# Fitting a minibinder to a Burkholderia helix-turn-helix protein

How do you grip a surface where oily side chains lie right beside charged ones? Covering the oily patches frees water, but a charge stripped of its water needs a new partner. That is the problem posed by our target, a helix-turn-helix domain-containing protein from Burkholderia, possibly shown here as just one domain.

The target sequence is: LAAPSAFGAAEGARGSPEAGRLDRVLALIDTQFARPLQLAALARAAGLSERSLTRQFTRHLGESVGRYITRVRIGHACRLLTDTRMPVSVIAERSGFPNAANFNRQFKAARALTPLAYRQQFAGAGRAEREREAAPALEERSPSLAARPPQSTKTRQTRPTARSRQGK

Our starting minibinder, 86 residues in four helices, is: MSYSNLIQKLKEIFDFPDDEMLKMLKKFLKKAKDNPELYKFLKNAYNILKKFYKKYKKKGNFYKIKRFKKKMAKFIQKILIKLAKQ

Predicted structure:
Amino acid sequence: LAAPSAFGAAEGARGSPEAGRLDRVLALIDTQFARPLQLAALARAAGLSERSLTRQFTRHLGESVGRYITRVRIGHACRLLTDTRMPVSVIAERSGFPNAANFNRQFKAARALTPLAYRQQFAGAGRAEREREAAPALEERSPSLAARPPQSTKTRQTRPTARSRQGK
Amino acid sequence: MSYSNLIQKLKEIFDFPDDEMLKMLKKFLKKAKDNPELYKFLKNAYNILKKFYKKYKKKGNFYKIKRFKKKMAKFIQKILIKLAKQ
Repeated sequence: LAAPSAFGAAEGARGSPEAGRLDRVLALIDTQFARPLQLAALARAAGLSERSLTRQFTRHLGESVGRYITRVRIGHACRLLTDTRMPVSVIAERSGFPNAANFNRQFKAARALTPLAYRQQFAGAGRAEREREAAPALEERSPSLAARPPQSTKTRQTRPTARSRQGK
Repeated sequence: MSYSNLIQKLKEIFDFPDDEMLKMLKKFLKKAKDNPELYKFLKNAYNILKKFYKKYKKKGNFYKIKRFKKKMAKFIQKILIKLAKQ
């Protein structure tokens, strides 16, 4: 197999000042993706206007801030789906999605599988696959979790409350 | 685990926050032990990524970490796709 040593030797054209300003934004997203993240707070962390952050983030990261955050949240949800038996609705909430319906849609768009199907295919690798072969009745259970909204969906994505502060 | 499942899982692992991504990749190495060549390849990739992450996290160069993650993820996926076609 090819060795990945080339990545260690020549990686990383050294940055534009714009890329350096984005470091704080990326750190905030990595540590706080599961909480509401407001564009204004991210822009403030970069020392930029919201318009400039949006433009520079897309230029340097190749996608919008919002899409990037969704991708990180989906990755976190995938970890919870494979490493825990946590109900899907709870995973949605803990990954920062406003509700289970939004989570299911975004997850299927990102992974081409429902969250439950993803879990069935990837949880516990060989053990989960053996269990599925031996016990085919894995038709979604936990309607009680779906009956409770995993989080309040009020104003999470559009406007901060008057005293809203970006936690870390 | 089939190569198809491996490829999809690795694509998603690289979307994790950086420290979670490294933890998941390390766990994944343990599951690849049945294929020594794949294990060696993934272990080398993991070690390079971890060293790069530690170095540039100390420097606060998170953008450089994200670029490197994307390039490494694409490289690994290309290799695994080739292996899946064998």

Every structure and outcome you meet here is computed, with nothing measured at the bench. A script chooses the substitutions, and each is tested on the best design so far, the incumbent.

## Trial 1: Lys30→Arg

We begin in the binder's second helix, where Lys30 has no lasting contact with the target. The Lys30→Arg variant's predicted binding parallels the incumbent's, so lysine stays. The variant cannot be placed reliably on the target, however, so read this tie cautiously.

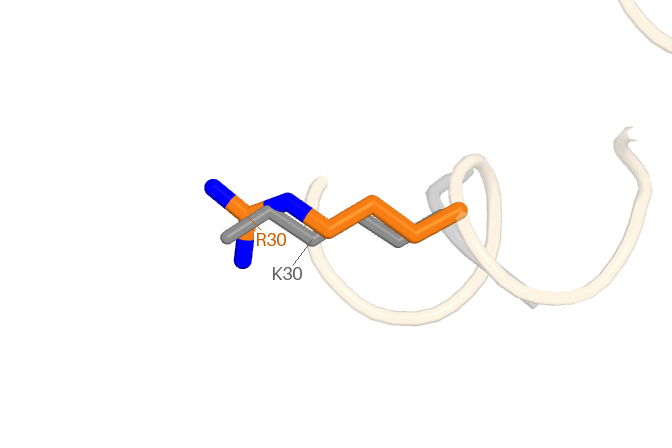
Binder Lys30→Arg, with no target residue near enough to draw; close-ups show the old side chain in gray, the new in orange and target residues in blue. Throughout, dashed lines are the polar contacts of just the one model drawn; the discussion ignores those that don't recur across predictions.

## Trial 2: Phe16→Met

Phe16, in the loop after the binder's first helix, rests against the target's Gly75, Cys78 and Arg79. The sequence containing Phe16→Met is predicted to bind far more tightly and becomes the incumbent.

Methionine keeps Gly75 and Arg79 but lets go of Cys78. Elsewhere, binder Glu20 reaches target His76, while binder Lys71 stops nestling against target Glu11. A flexible chain may fit this helix face better than a rigid ring, letting its neighbors settle.

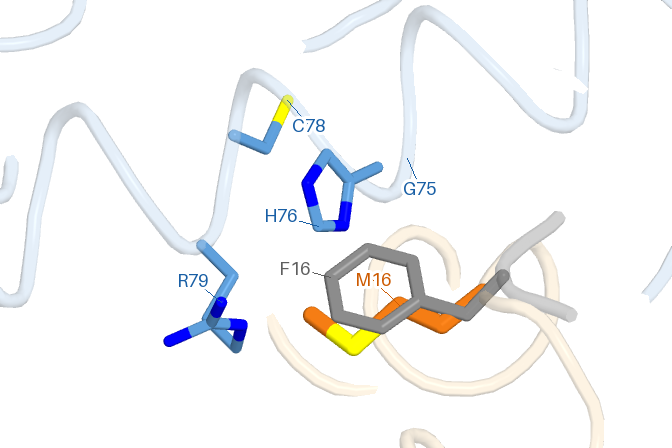
Binder Phe16→Met beside target Gly75, His76, Cys78 and Arg79.

## Trial 3: Tyr63→Asn

In the binder's fourth helix, Tyr63 touches target Ala19, Leu26, His60 and Leu61. It also hydrogen-bonds to the backbone of His60 and, through its own backbone, to target Asp23. The predicted verdict on Tyr63→Asn is much worse binding, and we keep tyrosine.

No dependable bound arrangement emerges. Presumably a short, polar amide cannot cover this largely hydrophobic patch.

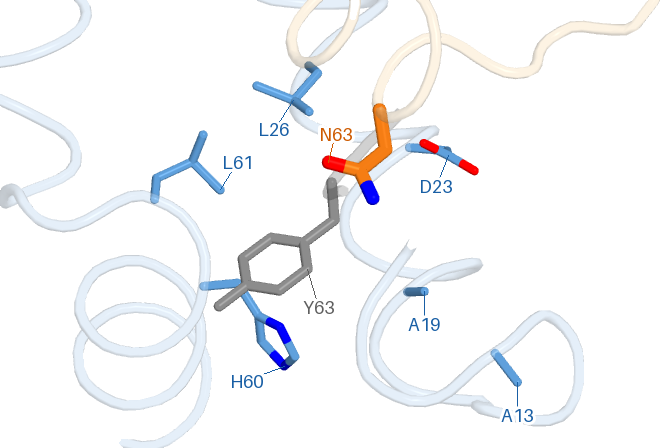
Binder Tyr63→Asn with target Ala13, Ala19, Asp23, Leu26, His60 and Leu61.

## Trial 4: Phe75→Ile

Farther along that helix, binder Phe75 meets Ala2 and Ala3 near the target's amino terminus. Introduced into the incumbent, Phe75→Ile produces no net change in predicted binding, so phenylalanine remains. Isoleucine leans on target Phe7 instead, apparently trading one nonpolar contact for another.

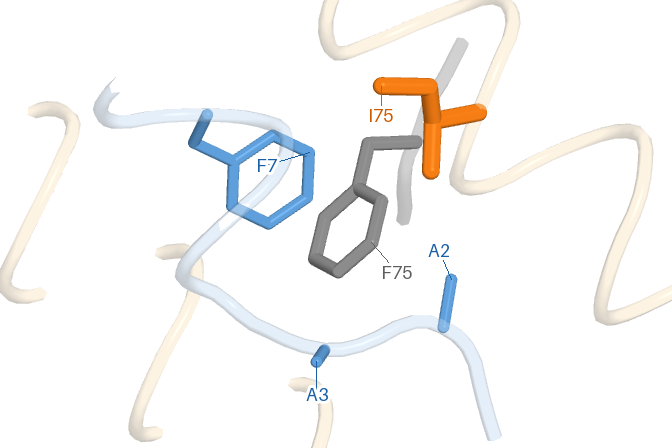
Binder Phe75→Ile with target Ala2, Ala3 and Phe7.

## Trial 5: Asp18→Asn

Asp18 opens the binder's second helix. It makes a backbone hydrogen bond to target Asp30, with the two negative charges close together. The Asp18→Asn variant outperforms the incumbent in predicted binding and takes its place.

Asparagine keeps the backbone bond, sits against Asp30 and adds a side-chain hydrogen bond. Binder Phe62 now reaches Asp30 too, while binder Lys66 gives up its salt bridge there and shifts from target Leu26 to Leu61. The likely lesson is that a similarly sized hydrogen-bond donor turns repulsion into attraction.

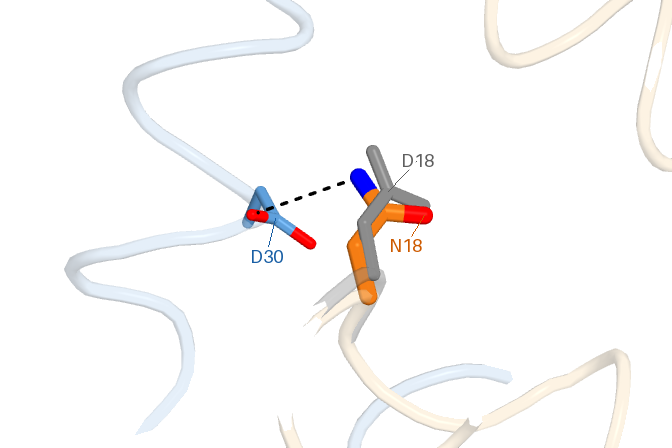
Binder Asp18→Asn beside target Asp30.

## Trial 6: Phe62→Gln

Phe62, in the binder's fourth helix, covers target Leu26, Ala27 and Asp30, with a backbone hydrogen bond to Asp23. The sequence containing Phe62→Gln is expected to bind far more loosely and is set aside.

Glutamine retains that bond and touches Asp23, Leu26 and Ala27. Notice how similar the contacts look. What probably differs is their quality, since a polar amide replaces a broad, water-excluding ring.

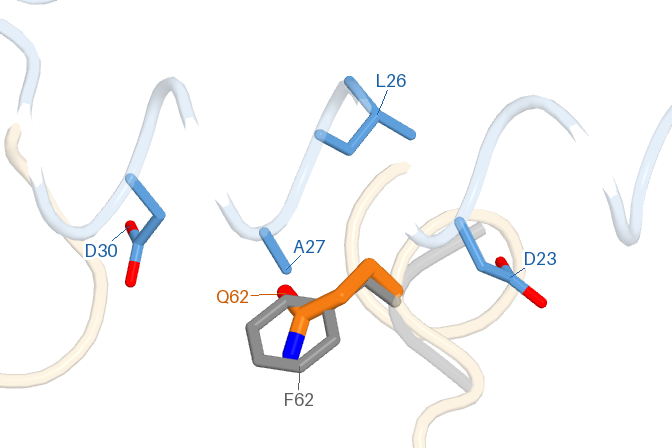
Binder Phe62→Gln with target Asp23, Leu26, Ala27 and Asp30.

## Trial 7: Glu12→Asp

In the binder's first helix, Glu12 lies against target Arg111 and Tyr118, forming a salt bridge with the first and a hydrogen bond with the second. The computed verdict on Glu12→Asp is improved binding, giving us a new incumbent.

Aspartate preserves those interactions and adds target Cys78. Binder Asn5 gains a hydrogen bond to target Gln121, and both Asn5 and binder Gln8 meet target Phe122. Removing a methylene may draw this helix closer.

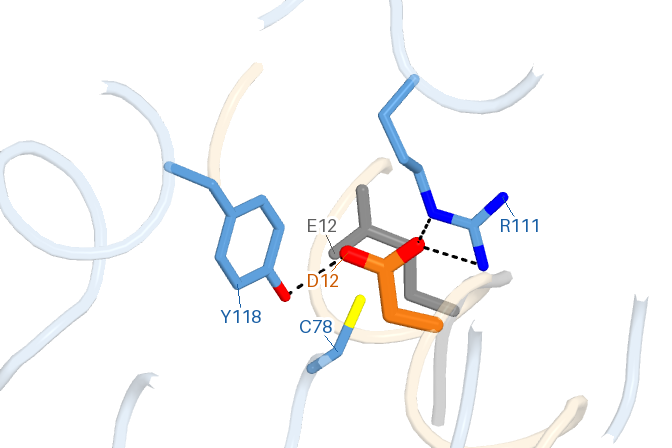
Binder Glu12→Asp with target Cys78, Arg111 and Tyr118.

## Trial 8: Asp19→Leu

Asp19, near the start of the binder's second helix, makes no persistent target contact. Introduced into the incumbent, Asp19→Leu produces a large loss in predicted binding, so aspartate stays.

Leucine finds no partner either, and binder Tyr63 loses target Ala19. That hardly explains so large a drop. Aspartate often stabilizes the beginning of a helix, so the cause might lie in the binder's own fold.

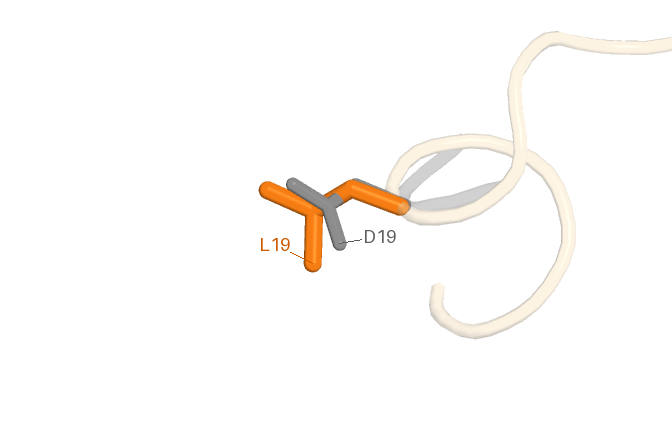
Binder Asp19→Leu, with no target residue near enough to draw.

## Trial 9: Lys30→Arg

Lys30→Arg comes up again on our updated binder, where the lysine still has no regular target partner. The variant's modelled binding matches the incumbent's, and we keep lysine. Arginine also stays clear of the target, so exchanging these positive charges seems to matter little.

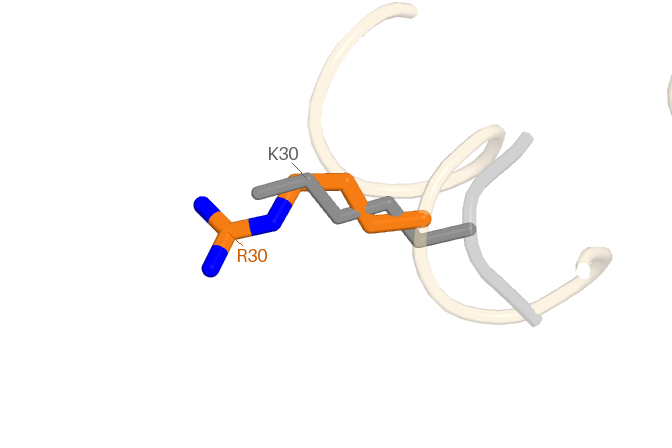
Binder Lys30→Arg, with no target residue within drawing range.

## Trial 10: Lys58→Pro

Lys58, late in the binder's third helix, does not engage the target. The sequence containing Lys58→Pro is predicted to bind about as tightly, and the incumbent stands.

Proline makes no steady contact, though binder Pro17 loses target His76. Proline usually disrupts helices, but may be tolerated this near the end of one.

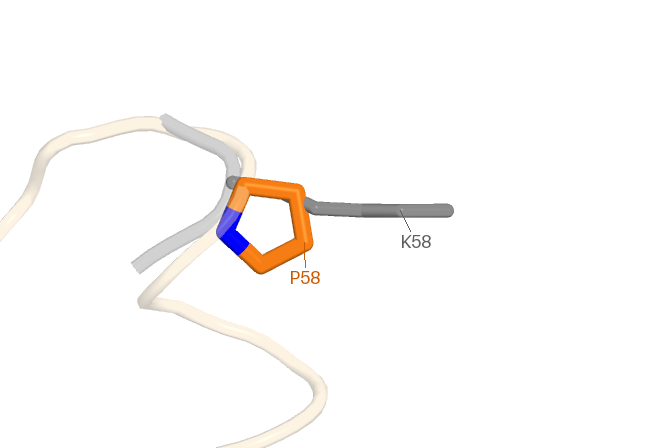
Binder Lys58→Pro, with no target residue close enough to show.

## Trial 11: Tyr63→Leu

Back to binder Tyr63, which touches target Ala19, Leu26, His60 and Leu61 and bonds through its backbone to Asp23. The predicted verdict on Tyr63→Leu is steady binding, so tyrosine remains.

Leucine keeps all those contacts, although binder Pro17 loses target His76. Set this beside the asparagine result, and the position appears to need hydrophobic bulk, with the ring and hydroxyl optional.

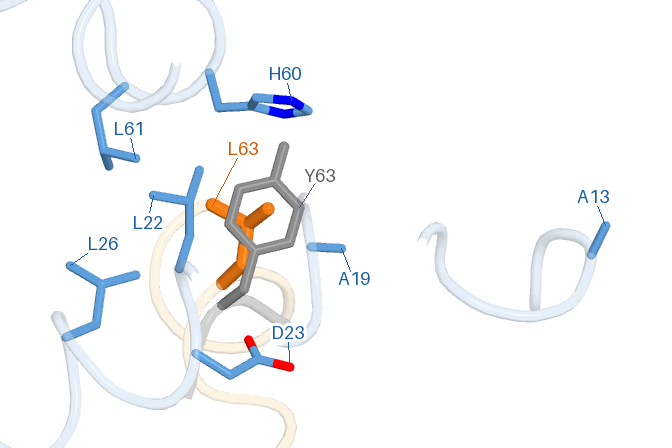
Binder Tyr63→Leu with target Ala13, Ala19, Leu22, Asp23, Leu26, His60 and Leu61.

## Trial 12: Glu20→Asp

Glu20, in the binder's second helix, lies against target His76 and Arg79, hydrogen-bonding to the histidine and pairing with the arginine's charge. Introduced into the incumbent, Glu20→Asp leaves predicted binding about the same and is not adopted.

Aspartate keeps both polar interactions but fits less snugly against His76. Binder Met16 gains target Cys78, and binder Lys27 settles against target Asp83. Either length of acid seems to serve.

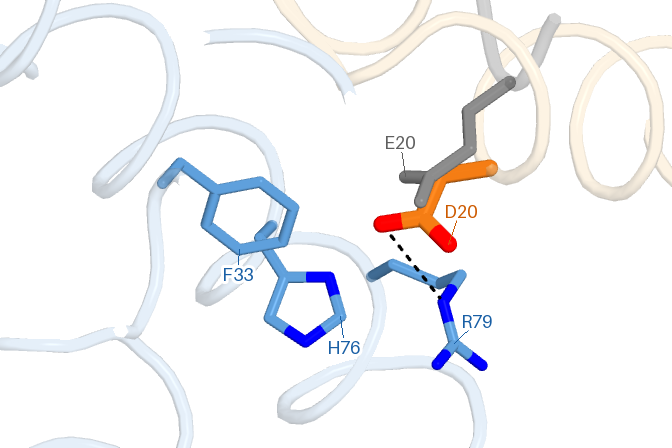
Binder Glu20→Asp with target Phe33, His76 and Arg79.

## Trial 13: Asn44→Met

Asn44, in the binder's third helix, only grazes target Pro4. The Asn44→Met variant's predicted binding is on a par with the incumbent's, so asparagine stays. Methionine makes no lasting contact, which suggests there is little here for an oily chain to cover.

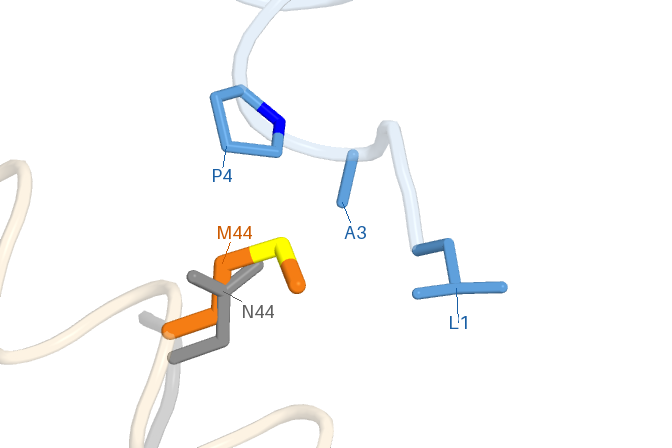
Binder Asn44→Met with target Leu1, Ala3 and Pro4.

## Trial 14: Arg67→Leu

Arg67, in the binder's fourth helix, just brushes target Glu11. The sequence containing Arg67→Leu is expected to bind with much the same tightness, and we retain arginine. Leucine has no steady partner, so that glancing encounter between opposite charges probably contributes little.

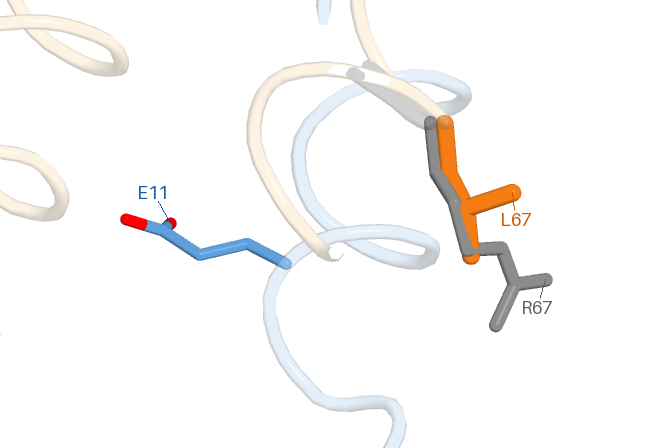
Binder Arg67→Leu near target Glu11.

## Trial 15: Lys82→Arg

Lys82, toward the end of that binder helix, has no sustained target contact. The computed verdict on Lys82→Arg is essentially unchanged binding, and lysine stays. Arginine keeps the charge and likewise finds no partner, consistent with a position outside the interface.

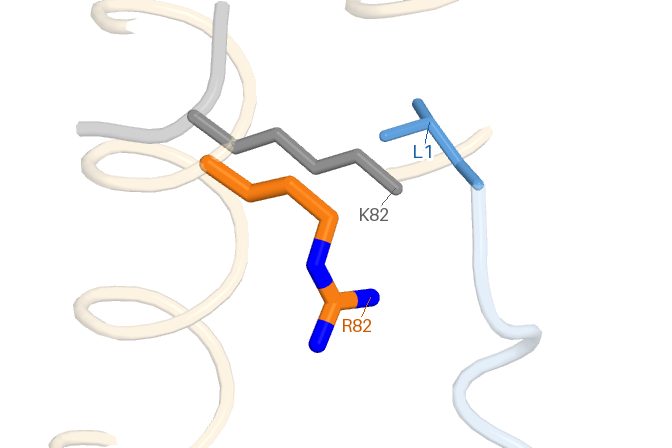
Binder Lys82→Arg near target Leu1.

## Trial 16: Phe62→Lys

Binder Phe62 now spans target Asp23, Leu26, Ala27 and Asp30, with its backbone bonded to Asp23. Introduced into the incumbent, Phe62→Lys produces a large loss in predicted binding, so phenylalanine is kept.

Lysine retains the backbone bond, touches Leu26 and Ala27, and even forms a salt bridge with Asp30. But binder Asn18 loses its side-chain hold on Asp30, and binder Tyr63 loses target Ala19. As with glutamine, the likely cost is the missing nonpolar ring, which the new charge pair does not repay.

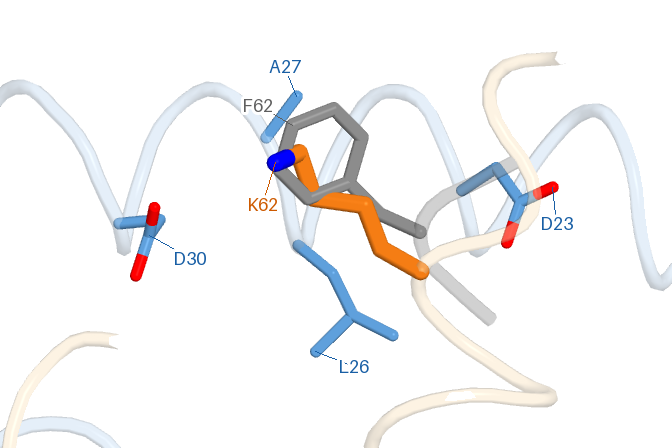
Binder Phe62→Lys with target Asp23, Leu26, Ala27 and Asp30.

## What this target wants

Our best design carries Glu12→Asp/Phe16→Met/Asp18→Asn. It is predicted to bind far better than the starting design, with a confidently modelled interface.

Its sequence is: MSYSNLIQKLKDIFDMPNDEMLKMLKKFLKKAKDNPELYKFLKNAYNILKKFYKKYKKKGNFYKIKRFKKKMAKFIQKILIKLAKQ

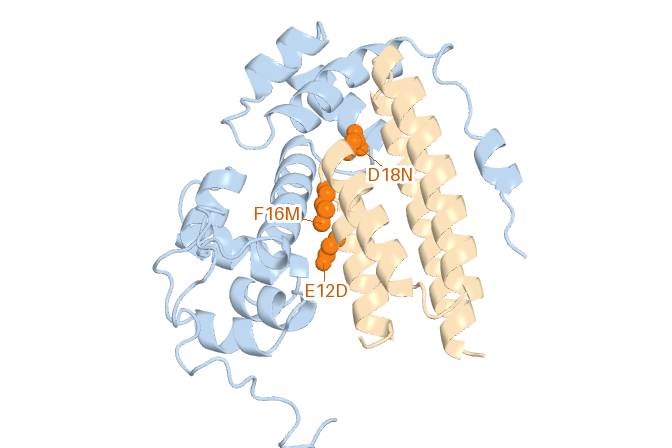
The whole final complex, with the target pale blue, the binder pale orange and side chains that differ from the start as orange spheres.

The predictions favor hydrophobic cover around target Leu26: phenylalanine at binder position 62, and tyrosine or leucine at 63. Against target Gly75 and Arg79, they prefer flexible methionine to phenylalanine at binder position 16. At the target's amino terminus, either phenylalanine or isoleucine serves at binder position 75.

Among the polar contacts, they favor the shorter acid, aspartate, at binder position 12, facing target Arg111 and Tyr118. Either acid works at binder position 20, facing target His76 and Arg79. Binder position 18 does better with a neutral hydrogen-bond donor beside target Asp30.

Finally, the predictions argue against an acid at binder position 18, glutamine or lysine at 62, and asparagine at 63. They also warn against replacing binder Asp19 with leucine, a reminder that a residue can matter without touching the target.